# Fitting an antibody to a bacterial response regulatory domain

The binder covers a patch of neighboring helices and loops, where hydrophobic side chains lie among lysines, glutamates and exposed backbone groups. The target is a bacterial response regulatory domain-containing protein, and the binder is an antibody Fv.

Target sequence: MNVLIVDDALVIRKNLTKFFNNLGHKVLSEAKNGAEAVVLCKTINEKIDLITMDITMPEMDGIEATKLIKEILPDVNIIMITSHGQEELVSESLKVGAKNFVLKPITEEKLEHVIGTLYKEYAKEEDEELIDEA

Starting design: VH: EVQLLESGGGLVQPGGSLRLSCAASGFTISDKFMAWVRQAPGKGLEWVSLLRGQRGQTYYADSVKGRFTISRDNSKNTLFLQMNRLRVEDTAVYFCVRVDTAKQLVFELWGRGTLVTVSS VL: DIQMTQSPSTLSASVGDRVTMTCRASQTITNLLAWYQQKPGKAPKLLIYQASKLQSGIPSRFSGSGSGTEFTLTISSLQPDDVATYYCQQYLLFYTFGLGTKVEIK

Modelled complex:
């Protein structure tokens, strides 16, 4: 998958980049806030398959960015990166088009699990009516 | 010399169609973000459409969505705007614009415009 | 949609005057605001991008300020060549222009 990472913390961006690379995904770019993420979604030539989106950021938060990005790229998968105590904000982000979330601290295992839930299992051959209901 | 030259404007009846052209010279259009902007007589500016660089994805203002199509022909170095089901409120001077990606998609180079008049 | 409100609609001043005009966005656009100058019968010309950055070739008497929802364009000493209509534009979510401020000399 081609991935965009959106988080205002450098350490988080570095950790996510390492985890995505270890899982065999390509990080196209990074954004430090929601406004940069919106601009990147408009300007990057490669298809963006997945965005990891921190909720609280300066300039523009992750909820507003998610809403705007879904207008630009309706089919992109957005995974919120969240902390304890942000349950109301996570609920709001899902309403504006986020697909799922990952609770901090982020680990490679947590990330692999959430990515795995985005894909249909090929071997089952059954259509799940609830897949991609967001 | 770098320039954009629009053509194809004219008088058309409501419900009609018209195709605008924008010839680019002094640069190659093939990987550029390009836009159309219009200005009704005596009125302000209104963005109409955006063509994304190499991928060619297109975006439209709500007022024209489903009726207008932006495209380009790289062999002719020309941008187009196909306008269908025209309305009186589409009457405007139409500007071709080159978009500056380094400045986060601001409009940097404008053509001279071509007038479209939609009237019975 | 993000709406842009410009004021005043018309501004008269003398040569040498400091001229200020404003632009308000209906929601935050961060610093993704541009100013354009348009003279009669001509295409618009970019003056300012990212709210405060001067486009190459534009005289230094033009300056922009603001962030979020409130923005200003200032001409420090009005010249005859500055008679024009000035448009602000947000470019965060596609594009919206203000209705313009027409600047005249008394």
């Amino acid at each position: 998958m081609n991935v965009l990472i959106v988080d205002d913390a450098l350490v988080i961006r570095k950790n996510l980049t390492k985890f995505f690379n270890n899982l065999g995904h390509k990080v196209l770019s990074e954004a430090k806030n929601g406004a940069e993420a919106v601009v990147l979604c408009k300007t990057i030539n490669e298809k963006i398959d997945l965005i990891t989106m921190d909720i609280t950021m300066p300039e523009m938060d992750g909820i507003e960015a998610t809403k705007l990005i879904k207008e630009i790229l309706p089919d992109v998968n957005i995974i919120m990166i969240t902390s304890h105590g942000q349950e109301e904000l996570v609920s709001e982000s899902l309403k504006v088009g986020a697909k799922n979330f990952v609770l901090k601290p982020i680990t490679e295992e947590k990330l692999e699990h959430v990515i795995g839930t985005l894909y249909k299992e090929y071997a089952k051959e059954e259509d799940e009516e609830l897949i991609d209901e967001a | 010399e770098v320039q954009l030259l629009e053509s194809g404007g004219g008088l058309v009846q409501p419900g009609g169609s018209l195709r605008l052209s924008c010839a680019a010279s002094g640069f190659t259009i093939s990987d550029k973000f390009m836009a159309w902007v219009r200005q009704a007589p005596g009125k302000g500016l209104e963005w109409v459409s955006l063509l994304r660089g190499q991928r060619g994805q297109t975006y439209y203002a709500d007022s024209v969505k489903g009726r207008f199509t932006i495209s380009r022909d790289n062999s002719k170095n020309t941008l187009f705007l196909q306008m269908n089901r025209l309305r009186v409120e589409d009457t405007a001077v139409y500007f071709c614009v080159r978009v500056d990606t380094a400045k986060q998609l601001v409009f940097e180079l404008w053509g001279r415009g071509t007038l479209v008049t939609v009237s019975s | 949609d993000i709406q842009m409100t410009q004021s005043p609609s018309t501004l008269s001043a003398s040569v040498g005057d400091r001229v200020t005009m404003t632009c308000r966005a209906s929601q935050t656009i961060t610093n993704l605001l541009a100013w354009y100058q348009q003279k009669p019968g001509k295409a618009p010309k970019l003056l300012i991008y990212q709210a405060s950055k001067l486009q190459s070739g534009i005289p230094s008497r033009f300056s922009g300020s603001g962030s979020g929802t409130e923005f200003t364009l200032t001409i420090s000493s009005l010249q005859p060549d500055d008679v024009a209509t000035y448009y602000c534009q947000q470019y965060l979510l596609f594009y919206t222009f203000g209705l313009g401020t027409k600047v005249e000399i008394k």

Numbering is sequential along each chain. Initially, light-chain CDR-L3 covers target A35, V38, M60, L68 and I72 and hydrogen-bonds to K42 through its own backbone. The heavy-chain loops meet target V39 and the stretch from C41 to E46, where a helix runs into a loop.

All structures and outcomes here are computed predictions, and none has been confirmed by experiment.

## Round 1: heavy-chain R52->K and Q54->N, light-chain L93->F

Problem: Heavy-chain R52 hydrogen-bonds to the backbone of target C41, K42 and I44, heavy-chain Q54 grazes target N45, and light-chain L93 rests on target L68 and I72. True or false: combining R52->K, Q54->N and L93->F would outperform the starting design.

Solution: False, the two are predicted to roughly tie. The lysine loses the bond to target I44 and the packing against K42, the asparagine still grazes N45, and the phenylalanine adds E71. Gains and losses may cancel. The starting design remains the parent sequence, the best so far, on which the next round builds.

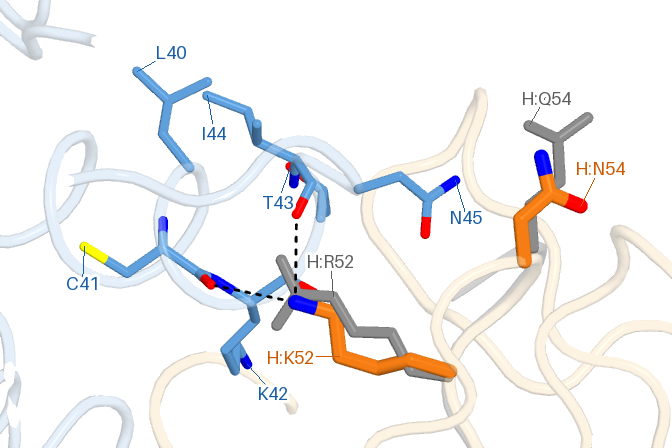
Heavy-chain R52->K and Q54->N beside target L40 to N45, with old side chains gray, new ones orange and target residues blue. The close-ups each come from a single predicted structure, whose polar contacts are dashed; only those that persist from model to model count as bonds in the text.

## Round 2: light-chain T30->Y and Y95->W

Problem: Light-chain T30, in CDR-L1, touches target A35 and E59, while light-chain Y95, in CDR-L3, has no lasting contact. Do T30->Y and Y95->W together strengthen, weaken or preserve binding?

Solution: They strengthen it, by this estimate, and both enter the parent sequence. The new tyrosine lies against target E59 and M60, while the tryptophan finds no steady partner. Some contacts disappear, including the bond from light-chain Q27 to target E64. The ring's reach to M60 may help, but neither mutation can be credited alone.

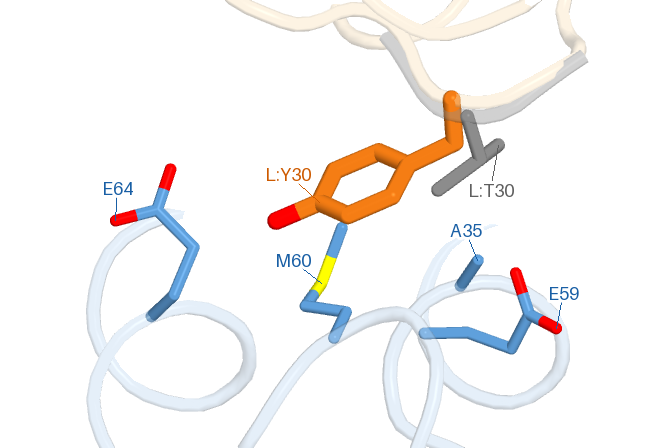
Light-chain T30->Y beside target A35, E59, M60 and E64.

## Round 3: light-chain L93->F

Problem: Light-chain L93, in CDR-L3, sits against target L68 and I72. Does L93->F alone damage the interface?

Solution: Yes, predicted binding suffers badly, and the variant cannot be placed reliably. The same mutation was part of a tie in round 1, so room for the larger ring may depend on the surrounding residues. Leucine stays.

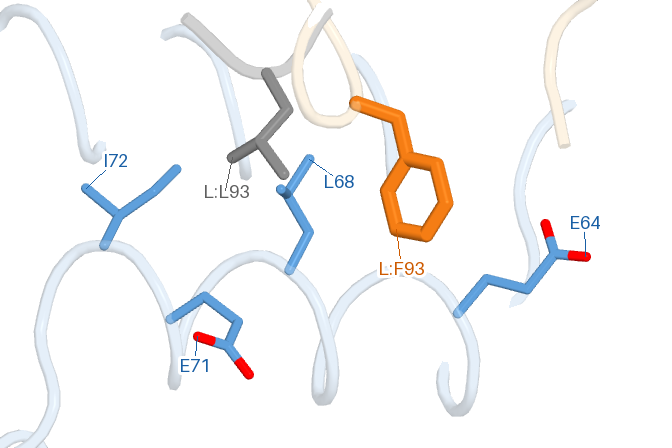
Light-chain L93->F beside target E64, L68, E71 and I72.

## Round 4: heavy-chain Y59->F

Problem: In the parent sequence, heavy-chain Y59 of CDR-H2 hydrogen-bonds to the backbone of target I72. True or false: Y59->F would bind better.

Solution: False, it is predicted to underperform by a wide margin, with no dependable binding arrangement. Phenylalanine lacks the hydroxyl that makes the bond, which seems important in this setting. Tyrosine stays.

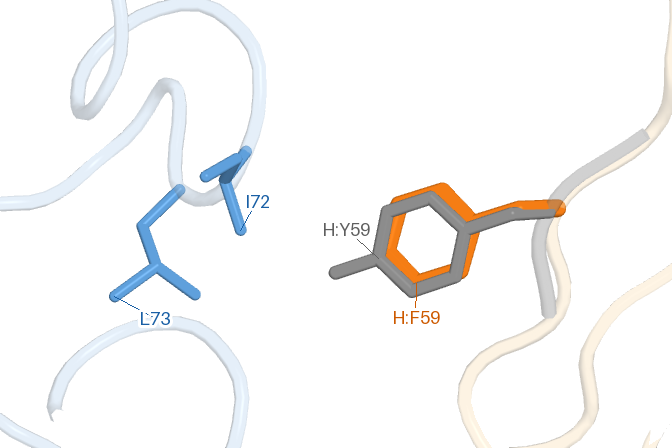
Heavy-chain Y59->F, laid onto the parent sequence's pose, beside target I72 and L73.

## Round 5: heavy-chain L105->G

Problem: Heavy-chain L105, in CDR-H3, leans on target K42 and T43. What is your best estimate: does L105->G strengthen, weaken or preserve binding?

Solution: It strengthens predicted binding and joins the parent sequence. Glycine only brushes target T43. The backbone of heavy-chain D31 gains a hydrogen bond to target N45, while light-chain L93 leaves target L68. Removing bulk may let the loops settle more comfortably.

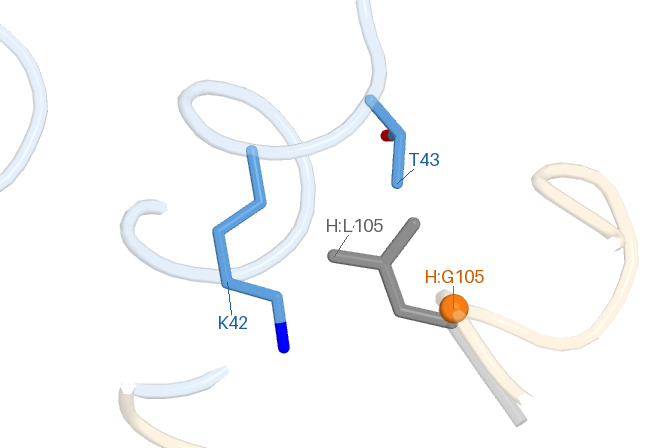
Heavy-chain L105->G beside target K42 and T43.

## Round 6: heavy-chain R52->K

Problem: Heavy-chain R52, in CDR-H2, lies along target K42 and bonds to the backbone of C41, K42 and I44. Can you tell whether R52->K alone harms the interface?

Solution: Yes, binding is expected to suffer, so arginine stays. The bond to target K42 goes, as does that from heavy-chain D31 to target N45, although light-chain W95 now touches target K42. Lysine's amine probably cannot span the backbone as arginine's broad guanidinium group does.

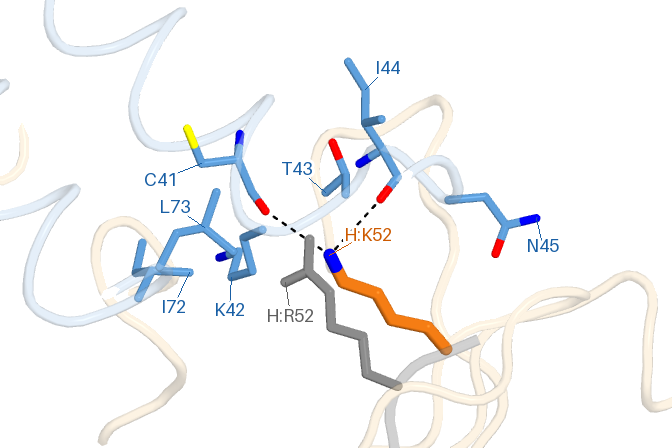
Heavy-chain R52->K beside target C41 to N45, I72 and L73.

## Round 7: heavy-chain Y59->F

Problem: With heavy-chain G105 in place, heavy-chain Y59 still bonds to the backbone of target I72. True or false: Y59->F would now outperform the parent sequence.

Solution: False, it is predicted to underperform and is dropped. The ring rests against target I72, but here that contact apparently does not repay the lost hydrogen bond.

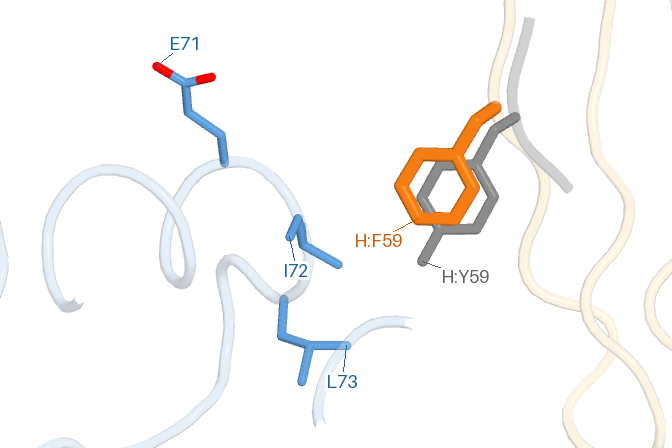
Heavy-chain Y59->F beside target E71, I72 and L73.

## Round 8: heavy-chain F33->Q and R55->E, light-chain Y30->F

Problem: Heavy-chain F33, in CDR-H1, covers target T43, I44 and N45, and heavy-chain R55 touches target K47. Light-chain Y30 contacts target A35, E59 and M60 and hydrogen-bonds to E64. Do F33->Q, R55->E and Y30->F strengthen, weaken or preserve binding?

Solution: They roughly preserve it, by this estimate, and the parent sequence stands. The glutamine bonds to the backbone of target K42, the glutamate hardly reaches K47, and the phenylalanine keeps tyrosine's packing without the E64 bond. Heavy-chain D31 and Q54 lose their backbone bonds to target N45. The glutamine's bond may offset these losses.

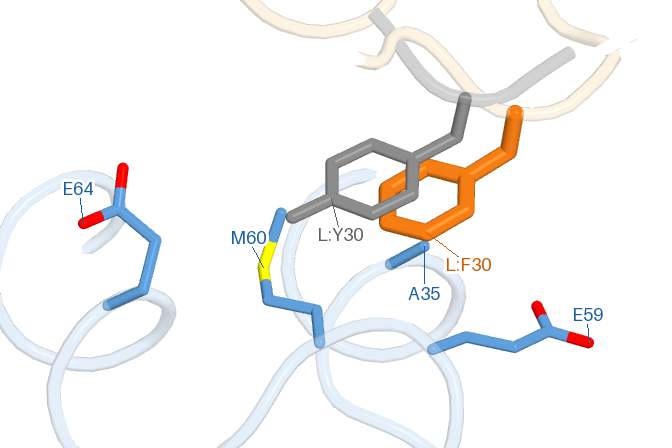
Light-chain Y30->F beside target A35, E59, M60 and E64.

## Round 9: heavy-chain K103->G

Problem: Heavy-chain K103, in CDR-H3, makes no persistent contact with the target. Does K103->G damage the interface?

Solution: Yes, predicted binding falls sharply and no convincing complex emerges, so lysine stays. The contacts do not explain this. Another glycine so near heavy-chain G105 might leave the loop too flexible.

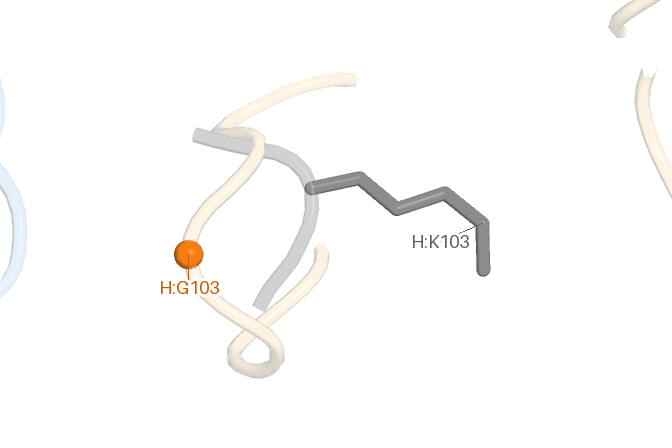
Heavy-chain K103->G, laid onto the parent sequence's pose, with no target residue close enough to draw.

## Round 10: heavy-chain G53->K and Y59->V

Problem: In CDR-H2, heavy-chain G53 skims target N45, and heavy-chain Y59 bonds to the backbone of target I72. True or false: G53->K with Y59->V would beat the parent sequence.

Solution: False, the pair is predicted to bind less well and is not kept. The lysine lies against target N45 and bonds to it through its backbone, but heavy-chain D31 and Q54 lose their bonds there. The valine has no steady contact, though light-chain F94 picks up target I72. Either the missing ring or the rearrangement around N45 could be responsible.

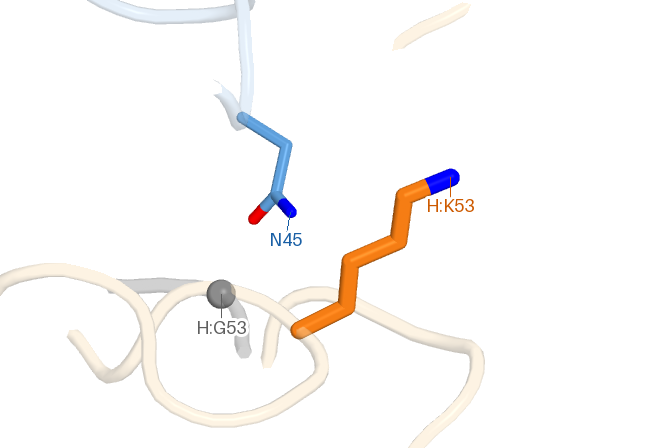
Heavy-chain G53->K beside target N45.

## Round 11: heavy-chain Q104->V

Problem: Heavy-chain Q104, in CDR-H3, rests on the helical target residue V39. Would you expect Q104->V to strengthen, weaken or preserve binding?

Solution: It weakens binding greatly, by this estimate, leaving the binder's position uncertain. Although valine is hydrophobic like its intended partner's side chain, it may be too short to reach, or its branching may strain the loop. Glutamine stays.

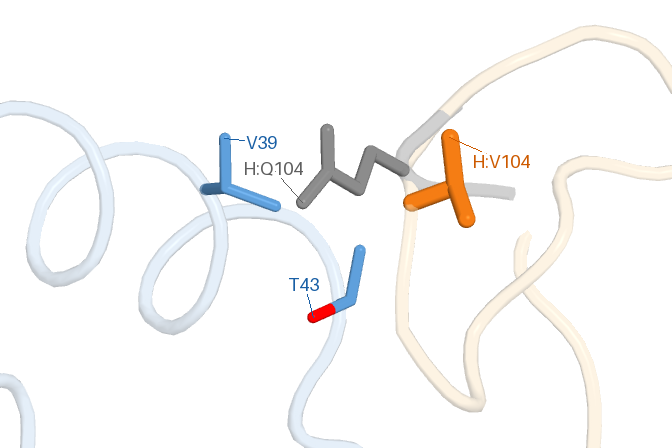
Heavy-chain Q104->V beside target V39 and T43.

## Round 12: heavy-chain F33->Y and G53->F

Problem: Heavy-chain F33 lies over target T43, I44 and N45, and heavy-chain G53 just reaches that same N45. Do F33->Y and G53->F harm the interface?

Solution: Yes, binding is expected to suffer severely, and neither is kept. There is no trustworthy structure to inspect. Both mutations add bulk near target N45, so crowding is plausible, but their effects cannot be separated.

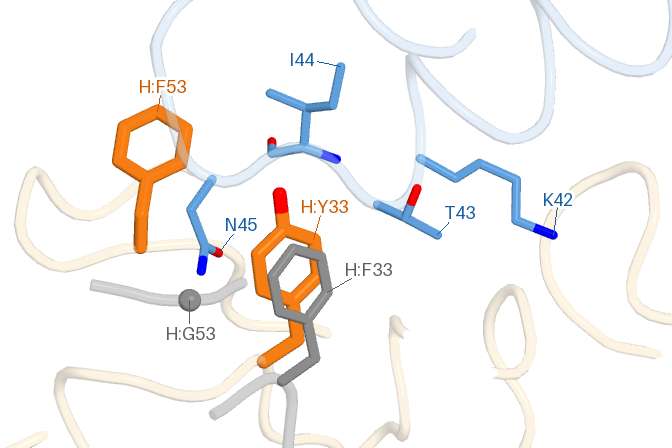
Heavy-chain F33->Y and G53->F beside target K42, T43, I44 and N45.

## Round 13: heavy-chain R52->G and Y59->F, light-chain Y30->P

Problem: Heavy-chain R52 bonds to the target backbone at C41, K42 and I44, and heavy-chain Y59 does so at I72. Light-chain Y30 meets target A35, E59, M60 and E64. True or false: R52->G, Y59->F and Y30->P together would outperform the parent sequence.

Solution: True, they are predicted to outperform it by far, and all are carried forward. The glycine has no steady contact, the phenylalanine touches target K42 as well as I72, and the proline sits on A35 and E59. Heavy-chain R55 gains contact with target N45 and E46 and a backbone bond to N45, while heavy-chain D31 loses its bond there.

Since heavy-chain Y59->F fares poorly alone, context seems decisive. Removing the arginine may open the ring's way to target K42 and let CDR-H2 resettle, though no variant isolates that effect.

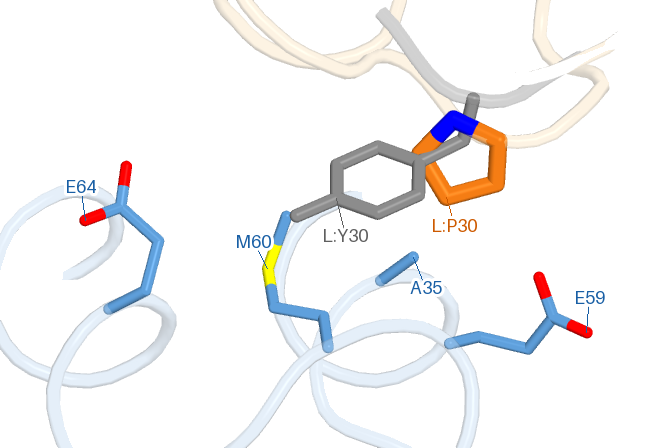
Light-chain Y30->P beside target A35, E59, M60 and E64.

## Round 14: heavy-chain G52->K and K103->G, light-chain P30->Y

Problem: Heavy-chain G52 and K103 have no stable target partners, while light-chain P30 touches target A35 and E59. Do G52->K, K103->G and P30->Y strengthen, weaken or preserve binding?

Solution: They weaken it greatly, by this estimate, and yield no reliable complex. Heavy-chain K103->G is harmful alone in round 9 and may be again, though the other mutations could contribute. The parent sequence stands.

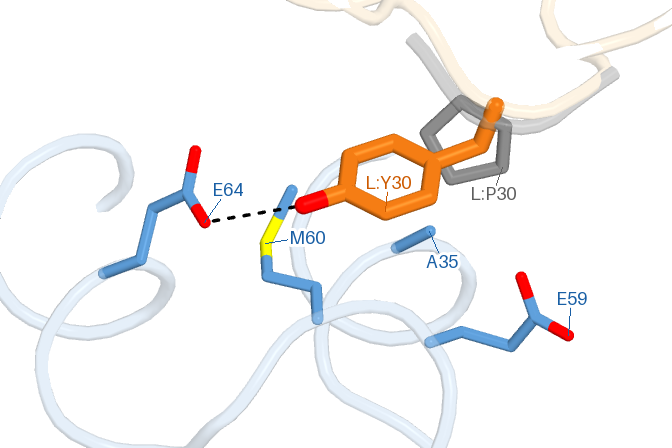
Light-chain P30->Y beside target A35, E59, M60 and E64.

## What this target wants from a binder

The best design comes from round 13 and is predicted to bind far better than the start. It carries heavy-chain R52->G, Y59->F and L105->G, with light-chain T30->P and Y95->W.

Final design: VH: EVQLLESGGGLVQPGGSLRLSCAASGFTISDKFMAWVRQAPGKGLEWVSLLGGQRGQTFYADSVKGRFTISRDNSKNTLFLQMNRLRVEDTAVYFCVRVDTAKQGVFELWGRGTLVTVSS VL: DIQMTQSPSTLSASVGDRVTMTCRASQTIPNLLAWYQQKPGKAPKLLIYQASKLQSGIPSRFSGSGSGTEFTLTISSLQPDDVATYYCQQYLLFWTFGLGTKVEIK

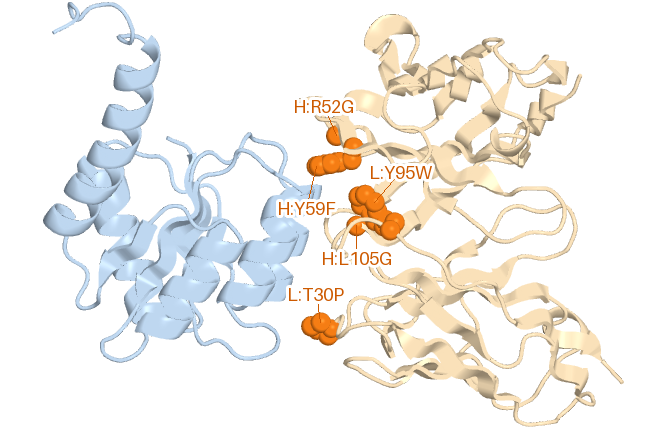
The whole final complex, with the target pale blue, the binder pale orange and side chains that differ from the start as orange spheres.

The predictions favor hydrophobic cover for the helices. Light-chain L92, L93 and F94 span target A35, V38, M60, L68 and I72, with light-chain P30 alongside. Heavy-chain Q104 and light-chain L32 meet target V39, and light-chain Q27 bonds to target E64.

Target K42 and N45 are the polar anchors, both held by binder backbone. K42 bonds to light-chain Y91, L92 and F94 and contacts the aromatic side chains of light-chain W95 and heavy-chain F59. N45 bonds to heavy-chain G53, Q54 and R55, with heavy-chain F33 against it.

The predictions also favor glycine at heavy-chain 105 and an aromatic ring at heavy-chain 59: tyrosine while heavy-chain R52 is present, and phenylalanine in the combination with heavy-chain G52 and light-chain P30. They disfavor glycine at heavy-chain 103, valine at heavy-chain 104, and enlarging heavy-chain 33 and 53 together. Heavy-chain R52->K and light-chain L93->F are also disfavored as single mutations.